# A nanobody against Arabidopsis OGG1

The starting design is a 122-residue nanobody modelled against OGG1, the N-glycosylase/DNA lyase of Arabidopsis thaliana, which it meets with all three CDR loops and part of its framework. Every structure and outcome described here is computed, not measured.

Target sequence: MKRPRPTSQPSISSTVKPPLSPPVTPILKQKLHRTGTPKWFPLKLTHTELTLPLTFPTGQTFRWKKTGAIQYSGTIGPHLVSLRQRPGDDAVSYCVHCSTSPKSAELALLDFLNAEISLAELWSDFSKKDPRFGELARHLRGARVLRQDPLECLIQFLCSSNNNIARITKMVDFVSSLGLHLGDIDGFEFHQFPSLDRLSRVSEEEFRKAGFGYRAKYITGTVNALQAKPGGGNEWLLSLRKVELQEAVAALCTLPGVGPKVAACIALFSLDQHSAIPVDTHVWQIATNYLLPDLAGAKLTPKLHGRVAEAFVSKYGEYAGWAQTLLFIAELPAQKTLLQSFSQPINKLDESAEVNETSCDTLKP

Starting nanobody: QVQLVESGGGLVQPGGSLRLSCAASGFTFSSYEMTWVRQAPGKGPEWIATIGTAGDTMRDDSTKGRFTISRDNAKNTLYLQMTSLKPEDTALYYCAKEGYSPSDDYEPFDYRGPGTQVTVSS

Modelled complex:
Amino acid sequence: MKRPRPTSQPSISSTVKPPLSPPVTPILKQKLHRTGTPKWFPLKLTHTELTLPLTFPTGQTFRWKKTGAIQYSGTIGPHLVSLRQRPGDDAVSYCVHCSTSPKSAELALLDFLNAEISLAELWSDFSKKDPRFGELARHLRGARVLRQDPLECLIQFLCSSNNNIARITKMVDFVSSLGLHLGDIDGFEFHQFPSLDRLSRVSEEEFRKAGFGYRAKYITGTVNALQAKPGGGNEWLLSLRKVELQEAVAALCTLPGVGPKVAACIALFSLDQHSAIPVDTHVWQIATNYLLPDLAGAKLTPKLHGRVAEAFVSKYGEYAGWAQTLLFIAELPAQKTLLQSFSQPINKLDESAEVNETSCDTLKP
Amino acid sequence: QVQLVESGGGLVQPGGSLRLSCAASGFTFSSYEMTWVRQAPGKGPEWIATIGTAGDTMRDDSTKGRFTISRDNAKNTLYLQMTSLKPEDTALYYCAKEGYSPSDDYEPFDYRGPGTQVTVSS
């Protein structure tokens, strides 16, 4: 079967290109510079502050690709960067393939990584509050929460509803292809994420032909709702970084396709809401086993989502979302098998023979 | 109530072909997205392809060009045509009915069949 084109024309599987709508005149204030032989520089983050396999392929972003045995690549605004961690090197290294300037790319990368937040300090605090966290953290260092662009994060998580990671990734690749092509690495195409205006020129039918199913309506509806915001939809999303979590979640839930879990993901991964808890069936099980044992056997409901979030915040404080993120990563198949290989884990895991680095459904249990 | 029954698996030599079928009952088949998933021994589940209600499809790149998903709504049947089979395609293949509701954020793939075994071996 031929894959639909990203335009309204009959599908041809030869290319994935932006729709044929006229492009918006680009802003000429900043120019992009492409580097033919990029140089590698140390990032001021050790492996205990950042471990790439515990940060990128874990379901907080779907736009970063493994582009080598020890390398991940992705875009941040107009910047195309790669990260790598060599055995024996303590510091993570980066290089810039495309940017408005090397300095702005470095600053954007550090901001994206939340580099000003010390993971060592947070995990020391969490470990004092919860011995189980301390045991897991000993083996799973460097699992950072990213600081993504709010529109980019929102659209990615609209793709995530009732969906698996492989399909989500293909959907997000299609959306990314609507933006400016920045380069190719290891056979992957990399694009600047499309603007809200660019997204508004893609019809529900085009998304459906690309295989989005019912999510097509949520994306087009959300884009329309954002464009109607006074002051602009990007500005409206950014303003949610400066309000209380409960207000941010309520605001996000007014958007088509955004329920409590998706709103919490957007809040945690893009809106500096470090206490947000995206509650799914794995997080529910963790909560009922440790924090709310009286609710064991009860069915997760929207009302109970709030109780779970309150329990995590009561236990771990204002950065409870970072603690929850590690606990969630510990439940992924690859990490479960690793943890079972260490003597005397707190809980017995029976799936050691089924380790699979690619079969993780971080948005659905 | 909801029932999905896969068939068409078996032993096949490398380079061979198989057509898998999934008979659906207990729901309005034409109203739901349908998915093929496989699981090899010792591996987690691996998404193969999904077909939408309008016949639109999305496929995983790992089987690129070798596997084709289709549906016949008049027969309530989902198909997977597999060609150029390789030993690494050996797995249990099962179909799944996708959830469909704005509130399905908390509903995993709850409805799947028991699967049909595909073994690719000389």

Numbering is sequential along each chain, not by an antibody scheme. The binder's Glu33 (CDR1) forms salt bridges with target Arg167 and Arg215, and its framework Asp61 pairs with target Lys170. Framework Trp47 lies across target Asn164, Ala166, Arg167 and Lys170. In CDR2, Thr50, Asp56 and Met58 rest against target Arg167, Arg208 and the Met171 region, respectively. CDR3 reaches target Asn162, Asn164, Tyr218 and Leu300.

Each variant is compared with its parent, the best design so far.

## The middle of CDR3 and the end of CDR2

What does P102D+D104S+Y106W do in CDR3?

Prediction: The substitutions are predicted to be tolerated without gain, so the parent stays. In a shifted pose, Trp106 lies against target Lys261, Asp280 and His305 instead of Leu300. Asp102 only grazes target Tyr218, where proline packed, and position 104 remains marginal. Gains and losses may cancel.

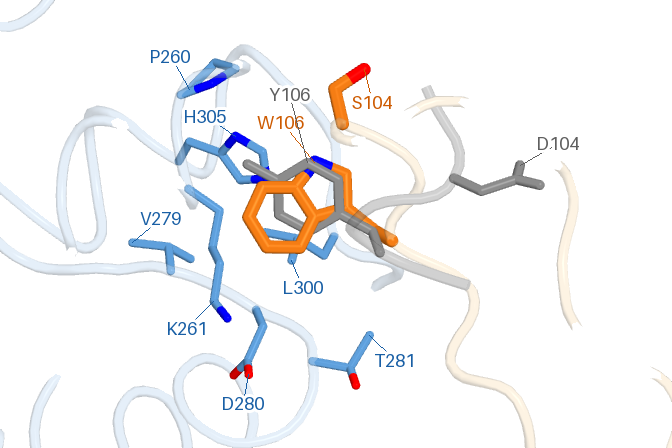
Y106W and D104S near target Pro260, Lys261, Asp280 and His305, with old side chains gray, new ones orange and target residues blue. Dashes in these pictures mark polar contacts in a single prediction; only those that persist from model to model count as bonds in the text.

How does K97R+P102D+D104S fare?

Prediction: This variant is predicted to destabilize the complex and is dropped. The pose moves, and binder position 102 trades packing on target Tyr218 for a backbone hydrogen bond. Ser104 skims target Gly259 and Pro260, while position 97 has no lasting contact before or after. These contacts do not explain the decline.

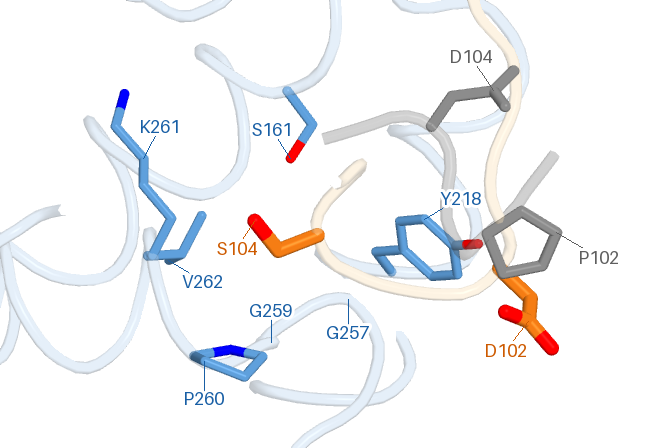
P102D and D104S near target Tyr218, Gly259 and Pro260.

What about R59Y+P102E+D104G?

Prediction: The set is predicted to be neutral, leaving the parent in place. Binder Glu102 and Gly104 gain backbone hydrogen bonds with target Tyr218 and Gly257, respectively, and Tyr59, like the arginine, only brushes target Lys170. A shift brings the framework against target Thr358 and Leu363 but takes binder Tyr106 off target Leu300, perhaps offsetting the gains.

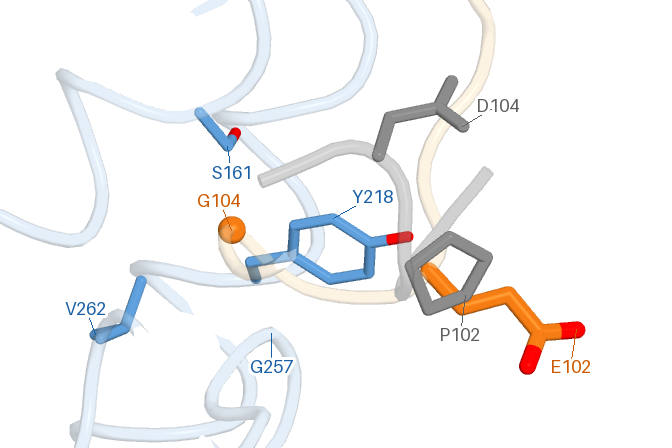
D104G and P102E near target Tyr218 and Gly257, with the old binder laid onto the new pose.

What follows from M58L+D105Q+P108L?

Prediction: It is predicted to be severely damaging and is discarded. No reliable pose emerges, so the new contacts are unknown. In the parent, Met58 fits against target Lys170, Met171 and Gly211, whereas Asp105 is peripheral and Pro108 has no stable contact. Branched leucine may fit worse than flexible methionine, or CDR3 may change shape; this variant cannot separate these possibilities.

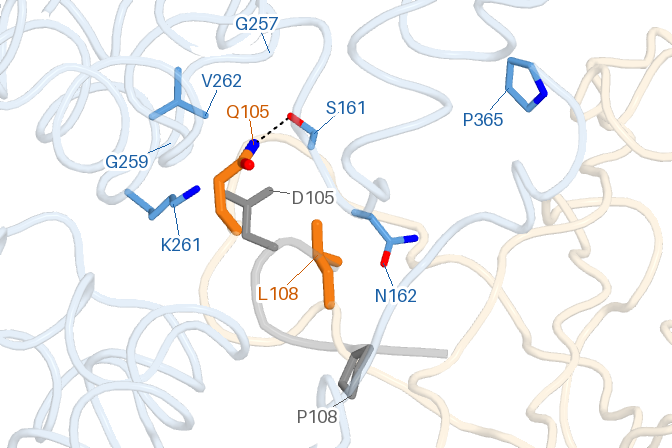
D105Q and P108L with target Ser161, Asn162, Gly259 and Val262.

## CDR3 along the target's Asn162 and Asp280 loops

What happens with R59Y+E98Q+D104G?

Prediction: This variant is predicted to stabilize the complex greatly and becomes the parent. The pose adjusts, and binder Gln98 hydrogen-bonds to the backbone of target Asn162, which glutamate only grazed. Binder Tyr59 and Gly104 make glancing contacts. An amide can donate a hydrogen bond where a carboxylate cannot, making E98Q a plausible contributor, though it is not tested alone.

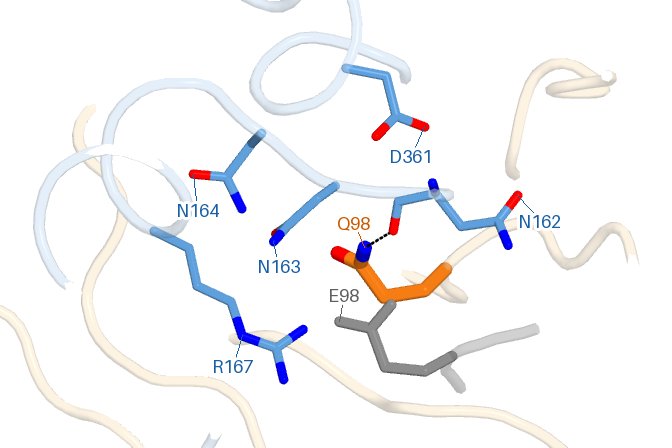
E98Q beside target Asn162, Asn163, Asn164 and Arg167.

How does the complex respond to T57H+D105M+Y106I+F109H+D110R?

Prediction: The combination is predicted to destabilize it strongly and is not kept. Binder Met105 gains packing with target Leu300 and Pro302, Ile106 with target Lys261 and Asp280, and Arg110 with target Asn163 and the C-terminal region. Both histidines remain peripheral. However, the pose shifts, and binder Gln98 and Ser101 lose their hydrogen bonds to target Asn162, which may matter more than the added packing.

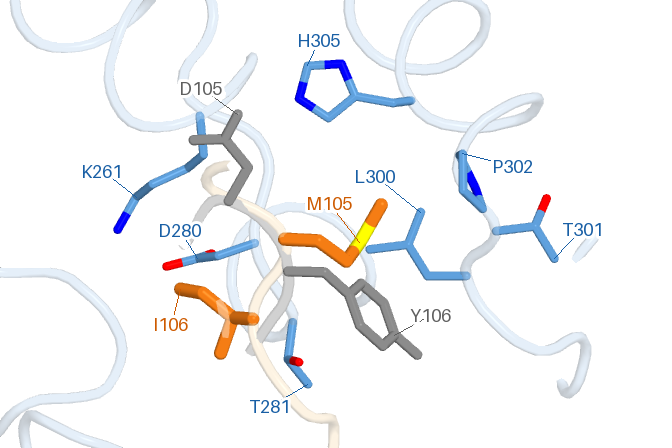
D105M and Y106I near target Lys261, Asp280, Leu300 and Pro302.

What is the effect of T63V+K97R+Y100Q+P102E+S103F?

Prediction: Together these are predicted to be advantageous, and all carry forward. Binder Phe103 settles against target Asp280, Leu300, Thr301 and Pro302, where serine had no steady contact. Gln100 gives up the tyrosine's packing on target Tyr214, Glu102 brushes target Pro302, and binder positions 63 and 97 stay out of contact. The new ring covering a partly nonpolar patch may explain the gain, but its contribution is not isolated.

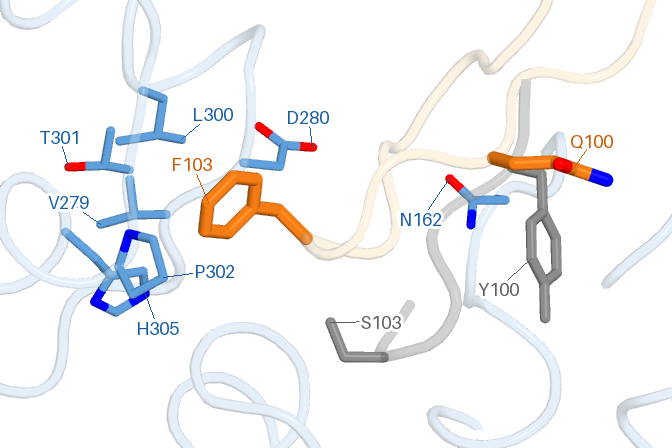
S103F and Y100Q near target Asn162, Asp280, Leu300 and Pro302, with the old binder laid onto the new pose.

Where does G99T+S101L+D105T lead?

Prediction: It is predicted to be damaging, so the parent stays. Binder Asp105 hydrogen-bonds with target Asn162, Asn163 and Thr281 despite the like charge of nearby target Asp280; Thr105 keeps only faint contact. Binder Thr99 gains a backbone bond to Asn162 and Leu101 retains one, but Phe103 loses most of its packing as the pose moves. Losing the aspartate's network plausibly unseats the loop.

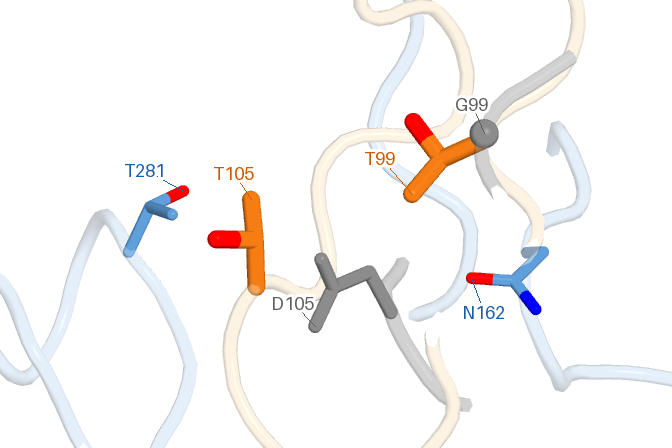
D105T and G99T near target Asn162 and Thr281, with the old binder laid onto the new pose.

## Around the target's Gly211 to Tyr214 stretch

What does G52S+K64E change?

Prediction: The pair is predicted to be tolerated, with no advantage, and is not adopted. Framework Glu64 forms a new salt bridge with target Lys170, and binder Ser52 just reaches target Gly213. Binder Asp56 exchanges its bond to the Gly213 backbone for packing on target Arg208. Another acid may add little because Lys170 already has a partner in binder Asp61.

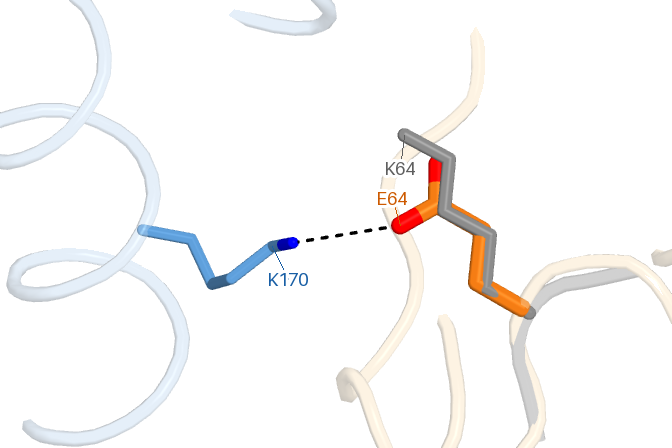
K64E beside target Lys170.

And G99A+Q100H?

Prediction: This variant is predicted to destabilize the complex slightly and is set aside. Binder His100 lies against target Tyr214, whereas glutamine only grazed target Asn162. Ala99 stays as marginal as glycine, and binder Pro108 loses its packing on target Asn164. That loss may narrowly outweigh the new ring contact.

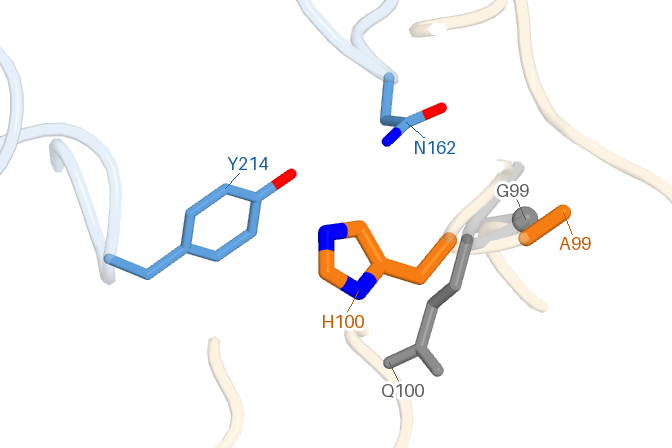
Q100H and G99A near target Asn162 and Tyr214.

What does G52T do alone?

Prediction: The substitution is predicted to stabilize the complex, giving a new parent. Where glycine made no lasting contact, binder Thr52 nestles against target Gly211 and Gly213. The pose shifts, and binder Asp56 leaves the Gly213 backbone to lie along target Arg208 and Lys209. Target glycines leave their backbone accessible, and threonine's extra methyl probably fills space that serine could not.

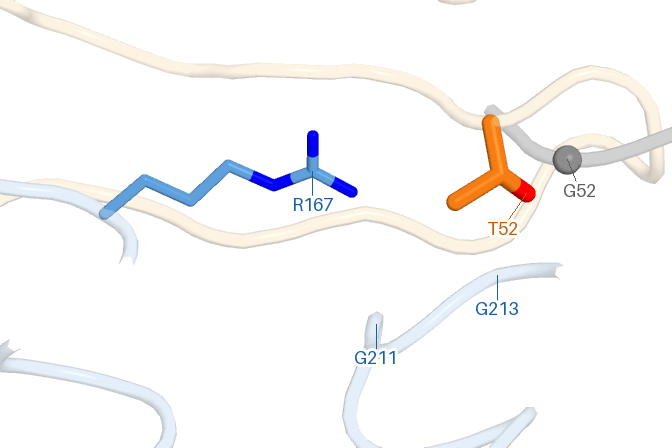
G52T near target Arg167, Gly211 and Gly213.

How does T52G+Y111V compare?

Prediction: The pair is predicted to be damaging, and the parent is retained. Binder position 52 loses its packing, Asp56 returns to the backbone of target Gly213, and Tyr106 comes off target Ile168. Binder position 111 has no steady contact either way. Given the result for G52T alone, removing the threonine is the likely cause.

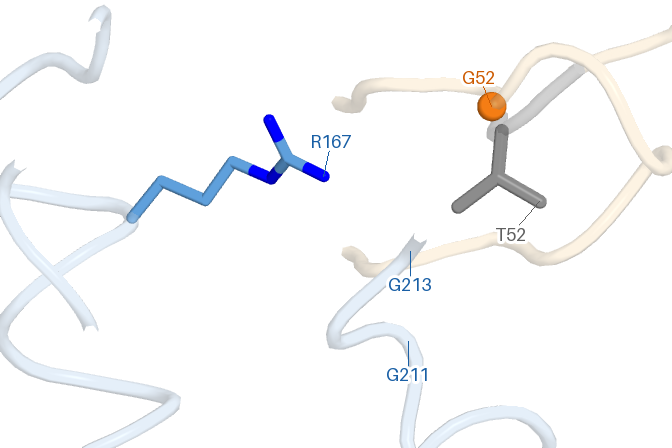
T52G near target Arg167, Gly211 and Gly213.

## Aromatic side chains in CDR2 and CDR3

What comes of D56W+F103Y?

Prediction: The exchange is predicted to be neutral and is not carried forward. Binder Trp56 lies along target Arg208 and Lys209, as aspartate did. Tyr103 keeps most of the phenylalanine's packing and hydrogen-bonds to the backbone of target Leu300. New framework contacts with target Glu354 and Val355 may be balanced by contacts lost at binder Thr52 and Tyr106.

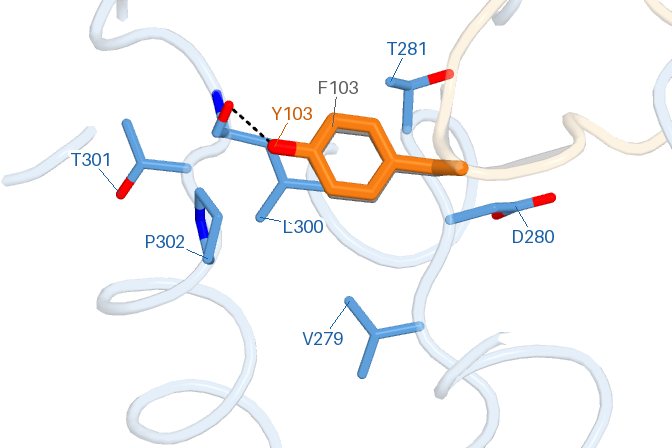
F103Y near target Asp280, Leu300, Thr301 and Pro302.

What does F109W do alone?

Prediction: Tryptophan is predicted to be tolerated but no better, so phenylalanine stays. The binder's larger ring still meets target Asn164 but no longer target Cys360. Elsewhere, binder Tyr106 gains contact with target Gly59, and binder Asp56 loses target Lys209. Extra bulk appears to offer nothing here.

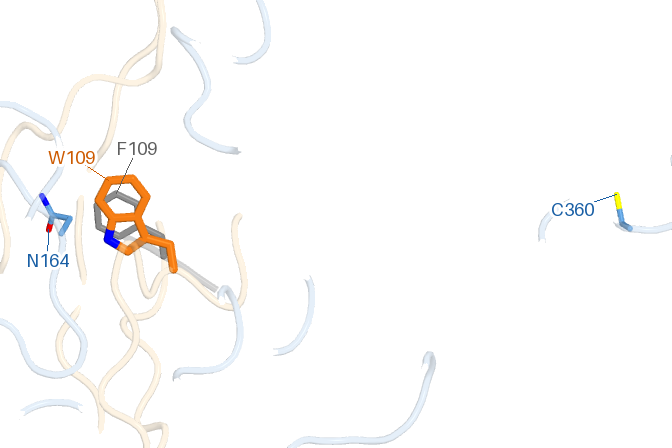
F109W near target Asn164 and Cys360.

## The whole interface

The best design overall carries G52T+R59Y+T63V+K97R+E98Q+Y100Q+P102E+S103F+D104G. Its interface is modelled with confidence, and it is predicted to form a far more stable complex than the starting design.

Final nanobody: QVQLVESGGGLVQPGGSLRLSCAASGFTFSSYEMTWVRQAPGKGPEWIATITTAGDTMYDDSVKGRFTISRDNAKNTLYLQMTSLKPEDTALYYCARQGQSEFGDYEPFDYRGPGTQVTVSS

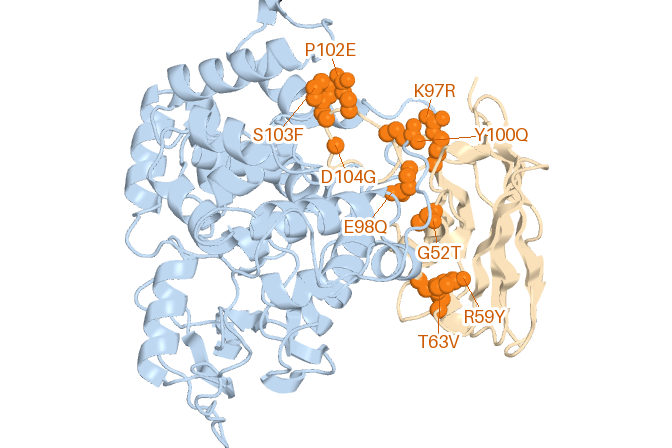
The final complex, with the target pale blue, the binder pale orange and side chains that differ from the start as orange spheres.

What does this target want from a binder?

The predictions favor designs that keep the original core: acidic Glu33 and Asp61 facing target Arg167, Arg215 and Lys170, with Trp47 and Met58 packed alongside. At binder position 52 they favor threonine against target Gly211 and Gly213, the one gain traced to a single substitution.

In CDR3, they favor hydrogen bonds from Gln98, Ser101 and Asp105 to target Asn162, and from Asp105 to target Thr281. They also favor an aromatic ring at binder position 103 against the target's Leu300 patch, with Tyr106 against target Phe62, Ile168 and Phe328. These preferences are inferred from combined substitutions and modelled contacts.

Larger rings at binder positions 56 and 109, or another acid at 64, bring no predicted benefit in the variants tried. The predictions argue against combinations that replace Met58 or Asp105, or that give up hydrogen bonds with target Asn162 for extra packing elsewhere.